Target, bacterial Immunity protein 10: MEIISINTYYKIEDDILTIAFADSDKPNPDNYLILQREVDDLEYYYYEINSQQYSGIGGFKRVEIYSNKLVIYFQEKQKIYQNSIENLIITYKPDKRLNEFIEYIFGESDCEVVVY

Starting minibinder: QPPPSMEEFYDMYREASANGMSVKEFVKIYFETYVGPDVMNDGDLDDDQRKAKLKFIFRSQIVKIEEFVLN

Modelled complex:
């Protein structure tokens, strides 16, 4: 599955880092990814794909971080509506601060992190 | 009982906002109705993971309203 993010958001609020990618700047994007982690807690990261029902704590096998994209490999296939996905590719406009926050999401986590 | 679609979620928020409800008040009510029971009954998570997930979902619902919906 691929998301071409034209509306990228990141902020720390209430001690939670939130990164959000959306394929539209309209009120109801067709595809989105939300990643979250507590700033002072090194245990858990959260993800949500297109619905709160399609969310989890951890569960990534590997993440590959590029200047312009993030590739996520799941430990187990994720059902998103009627589709099953093994990986997710998010393409976004390069942003150094964004990439630093992406690395922070996965720091000291249970998944393999590769930076290109 | 399936949770509301994203369109239904935003319609519920717009109605609540028209009646003077803040984003945090709406998310709290929505959370207690549709999210809390499902997370607390998730047997694949331990208590610390459930607490963390509740906190993340609460924040993510606010972000969805403020950054992806509000005009």
């Amino acid at each position: 599955m691929e998301i071409i993010s034209i509306n990228t958001y990141y902020k720390i609020e209430d001690d939670i880092l939130t990164i959000a990618f959306a394929d539209s700047d309209k009120p109801n994007p067709d595809n989105y990814l939300i990643l979250q982690r507590e700033v002072d807690d090194l245990e858990y990261y959260y993800y949500e794909i297109n619905s709160q029902q399609y969310s989890g704590i951890g569960g990534f096998k590997r993440v590959e971080i590029y200047s312009n994209k993030l590739v996520i490999y799941f430990q187990e296939k994720q059902k998103i509506y009627q589709n099953s996905i093994e990986n997710l590719i998010i393409t976004y406009k390069p942003d150094k601060r964004l990439n630093e926050f992406i690395e922070y999401i996965f720091g000291e986590s249970d998944c393999e992190v590769v930076v290109y | 009982q399936p949770p509301p679609s994203m369109e239904e979620f935003y319609d519920m928020y717009r109605e609540a906002s028209a009646n003077g409800m803040s984003v945090k008040e709406f998310v709290k009510i929505y959370f207690e109705t549709y999210v809390g029971p499902d997370v607390m009954n998730d047997g694949d998570l331990d208590d610390d993971q459930r607490k963390a997930k509740l906190k993340f979902i609460f924040r993510s619902q606010i972000v969805k309203i403020e950054e992806f919906v509000l005009n």

All structures and outcomes here were predicted rather than measured, and real binding may differ.

## Candidate 1

The binder mutations D46→M and D48→L replaced two aspartates beside target Y44, the first grazing it and the second resting on it. With both in place, binding was expected to fall far below that of the running best, the starting design. No reliable complex emerged, leaving the cause unclear.

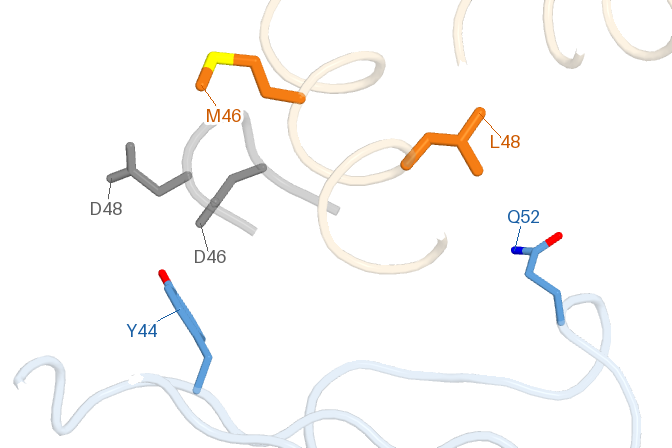
D48→L and D46→M overlaid on the earlier pose near target Y44 and Q52, with old side chains gray, new ones orange and target residues blue. The close-ups each come from a single predicted structure, whose polar contacts are dashed; some don't hold up in repeat predictions, and the text doesn't count them.

## Candidate 2

K55→I, F56→I and F68→K altered the binder's third helix. K55 had paired with target E38, F56 had nestled among target I16, Q36, R37, E38, Y46 and I57, and F68 had covered target A20 and A22. Predicted binding trailed far behind that of the running best. The binder could not be placed reliably, plausibly because a salt bridge and two aromatic rings went at once.

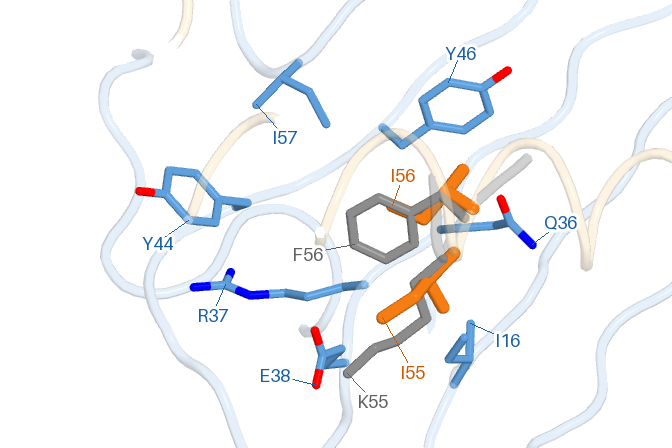
F56→I and K55→I overlaid on the earlier pose near target I16, E38 and Y46.

## Candidate 3

D48→W and Q49→R changed binder residues touching target Y44, while K53→D replaced a lysine lying against target Y46 and I57. Next to the running best, this variant was modelled to bind far worse. Its placement was uncertain; a short aspartate may have been a poor substitute for lysine's long hydrocarbon stem.

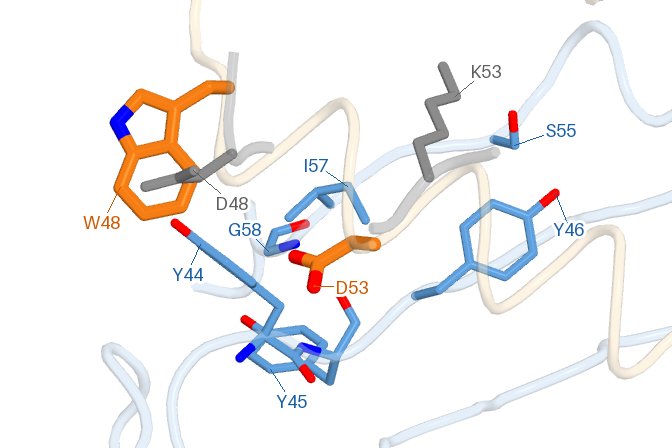
K53→D and D48→W overlaid on the earlier pose near target Y44, Y46 and I57.

## Candidate 4

F56→I, in the pocket by target I16 and Y46, was paired with E67→S, at a contact with target Y9. Binding was expected to drop sharply relative to the running best. No dependable pose resulted, perhaps because both smaller side chains covered less surface.

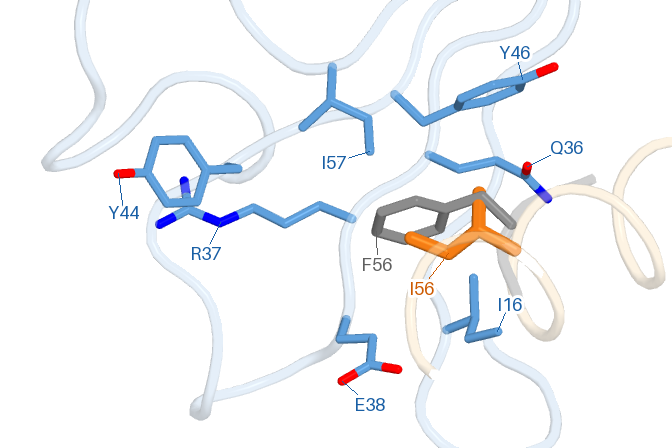
F56→I among target I16, Q36 and Y46.

## Candidate 5

The same pocket mutation, F56→I, came with I57→N and R59→H. Binder I57 had touched target Y46 and Q52, and R59 had formed salt bridges with target E13 and D14. Computed binding fell far short of the running best's, with no clear docking. Histidine, shorter and mostly neutral, probably suited that acidic patch poorly, though its effect was not isolated.

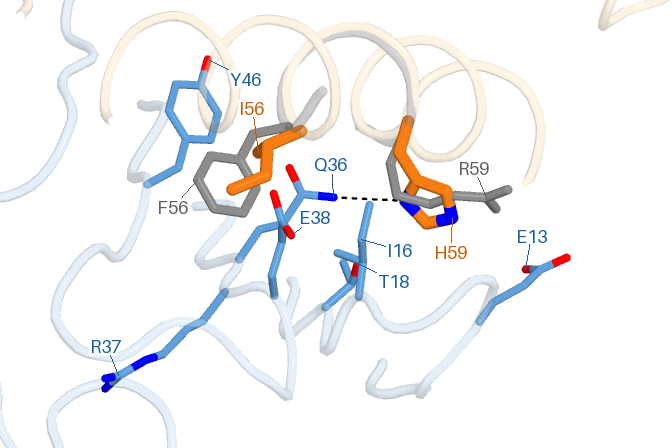
F56→I and R59→H near target E13, I16 and Y46.

## Candidate 6

M6→F and S60→I enlarged binder residues that touched target Y32 and I34, respectively. Compared with the running best, the variant was predicted to bind worse. F6 additionally reached target N28 and P29, and I60 reached target Q36, Y46 and E48, but binder F56 lost its backbone hydrogen bond to Q36. The added bulk may have nudged the third helix out of position.

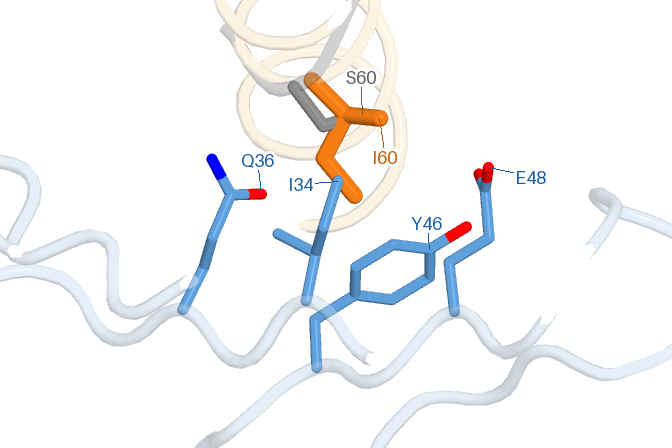
S60→I among target I34, Q36, Y46 and E48.

## Candidate 7

F56→Q made the binder's pocket residue polar, and R59→F removed the charge facing target E13 and D14. Together they were expected to weaken binding greatly against the running best. The model found no trustworthy arrangement, consistent with losing both nonpolar packing and charge pairing.

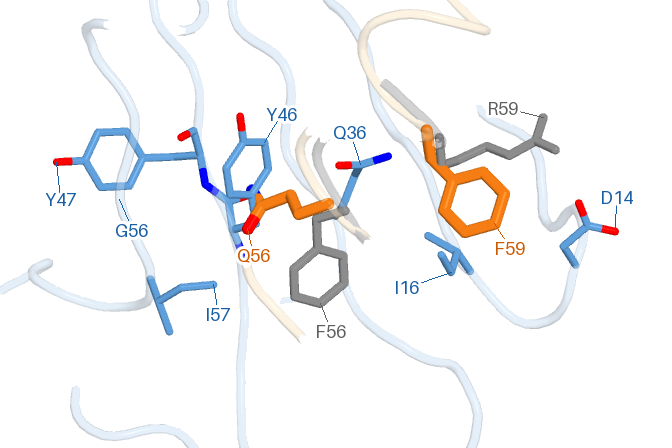
F56→Q and R59→F overlaid on the earlier pose near target D14, I16 and Y46.

## Candidate 8

K53→F replaced the binder lysine against target Y46 and I57, and V69→L changed a residue just brushing target P27. Predicted binding lagged far behind that of the running best. The pose was unresolved, possibly because a rigid ring could not fit where the flexible lysine had.

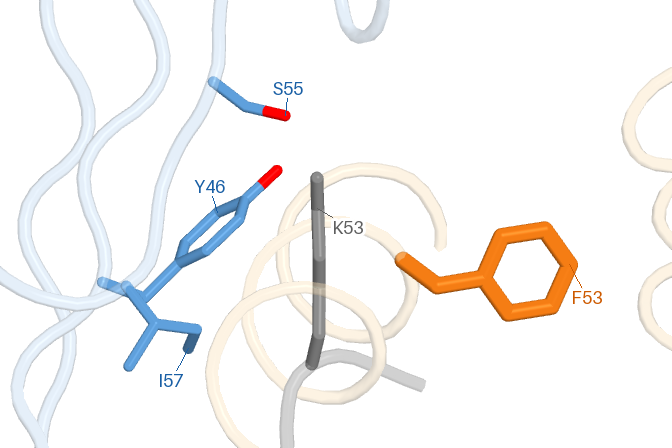
K53→F overlaid on the earlier pose near target Y46, S55 and I57.

## Candidate 9

M6→V shortened the binder residue on target Y32, and V63→I enlarged the one on target Y9 and T18. Next to the running best, the variant was modelled to bind about equally well, and it was not kept. V6 met target S51 instead while I63 retained both partners, suggesting some tolerance at these positions.

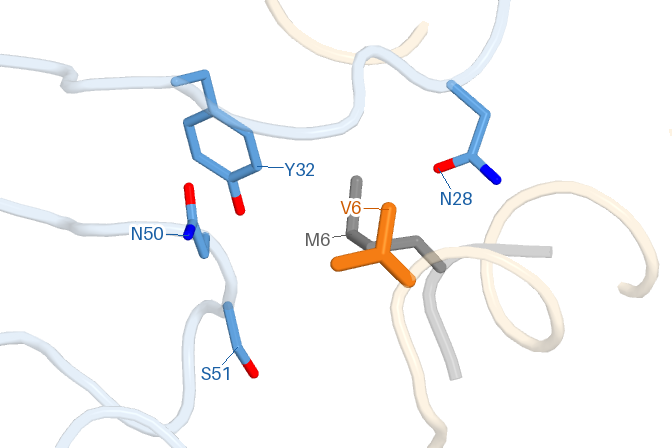
M6→V near target Y32 and S51.

## Candidate 10

K64→G, F68→H and V69→R changed the end of the binder's third helix. K64 had touched target Y32 and I34 and paired with E48; F68 had covered target A20 and A22, and V69 had skimmed P27. Binding was expected to decrease steeply from the running best. No convincing complex formed; glycine may have both removed contacts and loosened the helix.

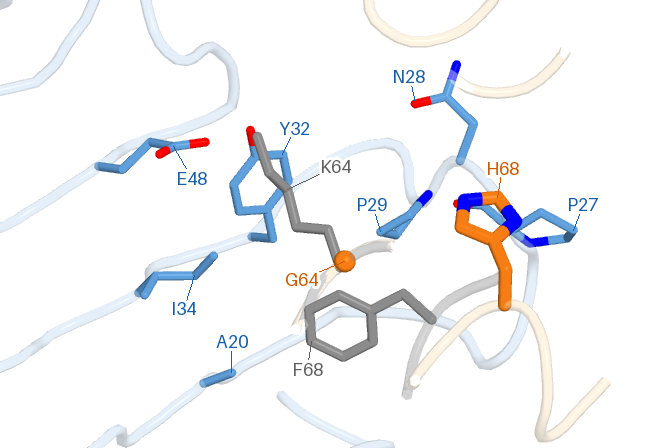
F68→H and K64→G near target A20, Y32, I34 and E48.

## Candidate 11

Y10→I replaced a tyrosine in the binder's first helix that scarcely reached target P27 and N28. Predicted binding far surpassed that of the running best, and the mutation was carried forward. I10 sat against both residues, while binder Y30 and Q61 gained hydrogen bonds to target Q52 and E48, respectively. The compact side chain likely let the binder settle closer.

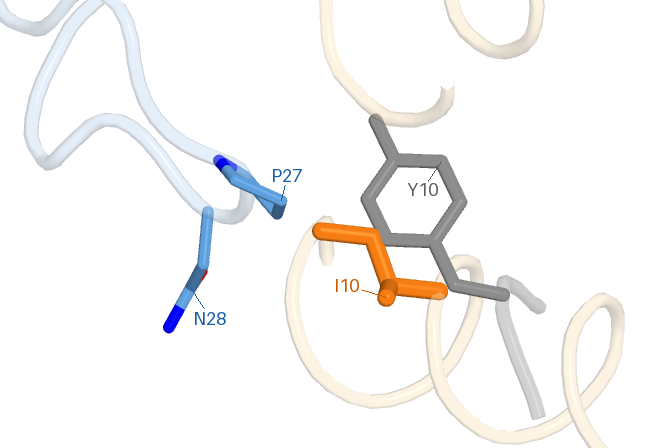
Y10→I beside target P27 and N28.

## Candidate 12

Y30→Q, F56→V and R59→H changed the binder's hydrogen bond partner for target Q52, its pocket residue and its link to target E13 and D14. Against the new running best, the variant was computed to bind far worse. Q30 made no lasting contact, V56 kept only target I16, Q36 and Y46, and H59 formed neither salt bridge. Each loss may have contributed.

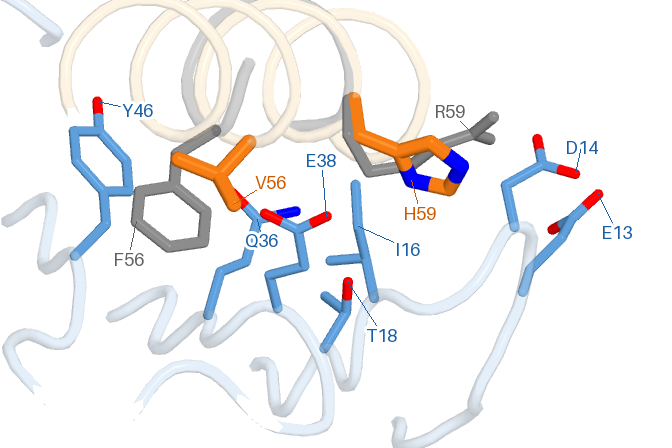
F56→V and R59→H near target E13, D14, I16 and Y46.

## Candidate 13

P3→Q, I10→W and K53→F replaced binder residues touching, in turn, target Q53, P27 and N28, and Y46 and I57. Binding was expected to sink far below that of the running best. No reliable placement was found, and either new ring might have crowded its site.

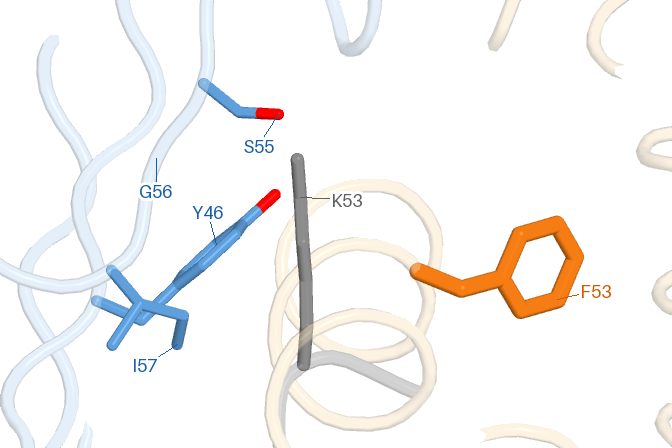
K53→F overlaid on the earlier pose near target Y46, S55 and I57.

## Candidate 14

P3→L and M6→N changed the binder's contacts with target Q53 and Y32. Modelled binding exceeded that of the running best, and both were kept. L3 touched target Q52 and Q53 and made a backbone hydrogen bond to Q53, while N6 hydrogen-bonded to target N28 and the backbone of N50. These polar loops seemed to reward hydrogen bonding, though neither mutation was tested alone.

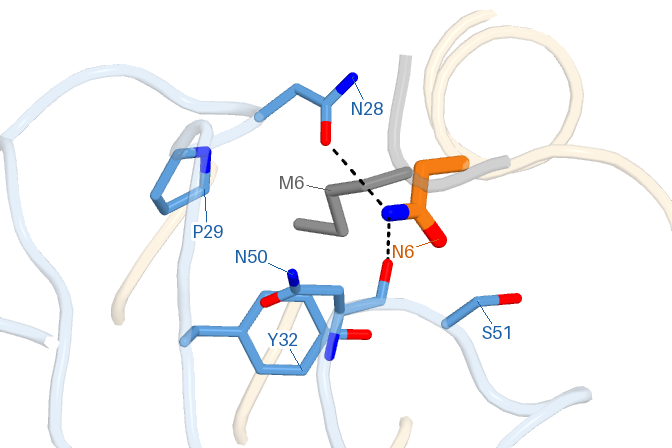
M6→N near target N28, Y32 and N50.

## Candidate 15

K24→R and R50→K changed binder residues without persistent target contacts, and S60→A changed one on target I34. Beside the running best, the variant was predicted to bind about as well, and it was set aside. R24 paired with target D14, A60 stayed on I34 and K50 remained unengaged. Hydrogen bonds lost from binder L3, N6 and Y30 may have offset the gains.

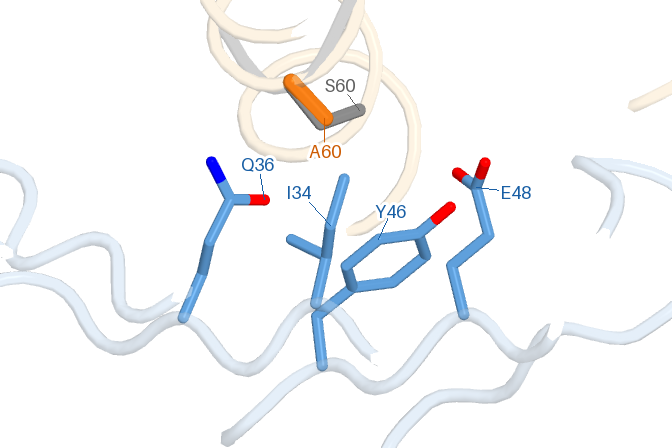
S60→A near target I34, Q36, Y46 and E48.

## Candidate 16

K24→R and S60→A returned with G36→V, at a second-helix binder position that had no steady contact. Binding was expected to increase over the running best, and all three were carried forward. R24 again paired with target D14 and A60 touched I34, while V36 did not engage the target. Contacts did not readily explain the difference from candidate 15: valine may have steadied the binder, or retaining R50 may have mattered.

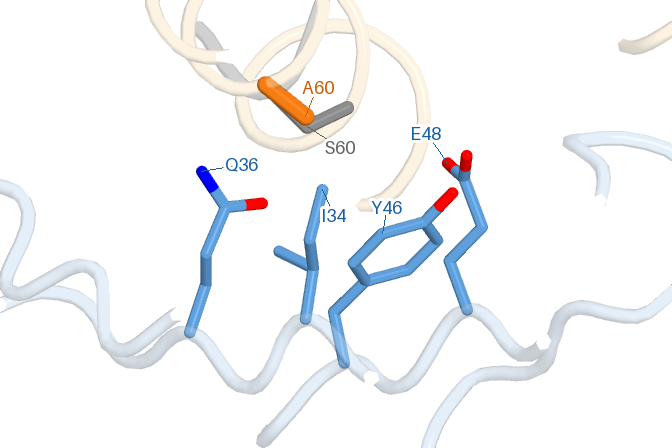
S60→A beside target I34, Q36, Y46 and E48.

## Candidate 17

V35→N changed a binder residue against target Q52, and F56→W enlarged the pocket ring. Predicted binding trailed that of the running best by a wide margin. N35 hydrogen-bonded to Q52, and W56 kept most partners but lost target R37. Binder A52, K53 and I57 also shed contacts, suggesting that tryptophan displaced the helix, although N35 could have shared responsibility.

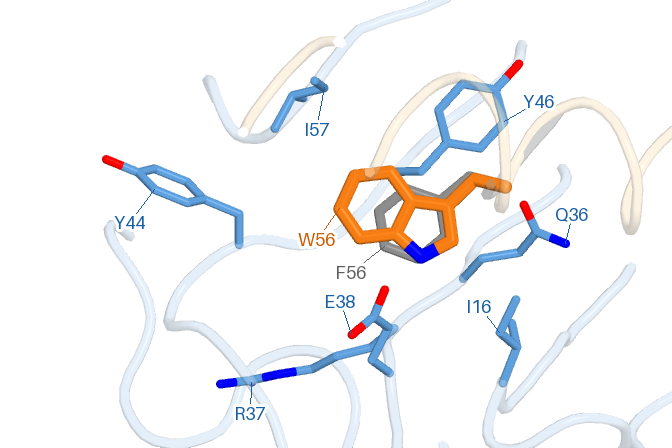
F56→W among target I16, Q36, R37 and Y46.

## Candidate 18

K53→E reversed the charge of a binder residue that lay against target Y46 and I57 and hydrogen-bonded to S55. Next to the running best, the variant was modelled to bind worse. E53 kept only target I57, probably because glutamate lacked lysine's reach and the positive charge that suits an aromatic neighbour.

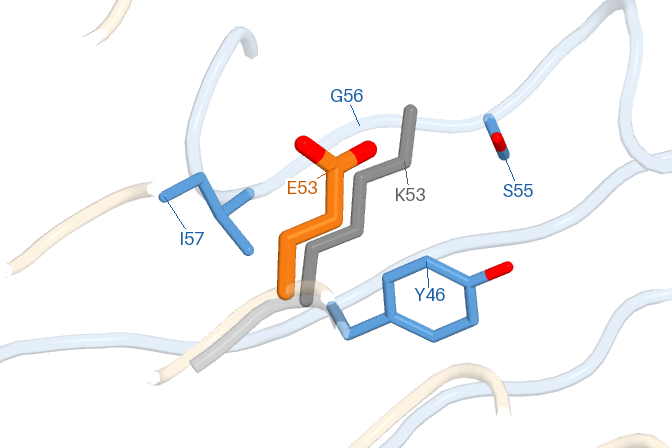
K53→E near target Y46, S55 and I57.

## What the predictions favored

Candidate 16 was the overall best, carrying P3→L, M6→N, Y10→I, K24→R, G36→V and S60→A, and was predicted to bind far better than the start.

Final sequence: QPLPSNEEFIDMYREASANGMSVREFVKIYFETYVVPDVMNDGDLDDDQRKAKLKFIFRAQIVKIEEFVLN

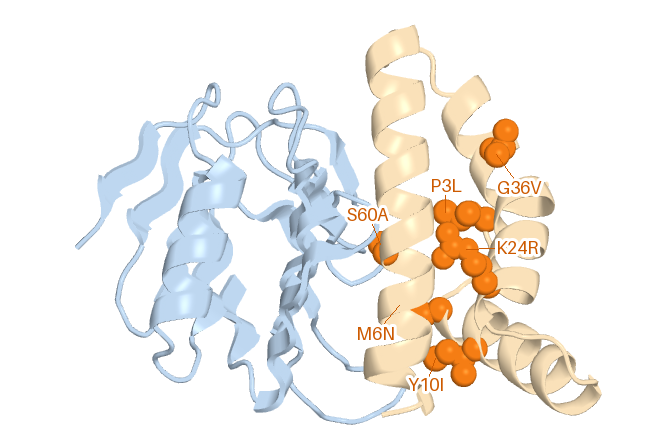
The final complex, with the target pale blue, the binder pale orange and side chains that differ from the start as orange spheres.

The binder's third helix carried most of the interface. The predictions favored phenylalanine at 56 between target I16 and Y46, lysine at 53 along Y46, and a small residue at 60 against target I34. They also favored keeping positive K55, R59 and K64 opposite the target's acidic residues, and F68 over target A20 and A22. Apart from position 53, this evidence came from combined mutations.

Facing the target's loops, a compact nonpolar residue at binder position 10 gave the clearest predicted gain, and leucine at 3 with asparagine at 6 added to it. Variants fared worse when they replaced F56, put an acid or a ring at 53, added bulk at 60, or removed the third helix's salt bridges.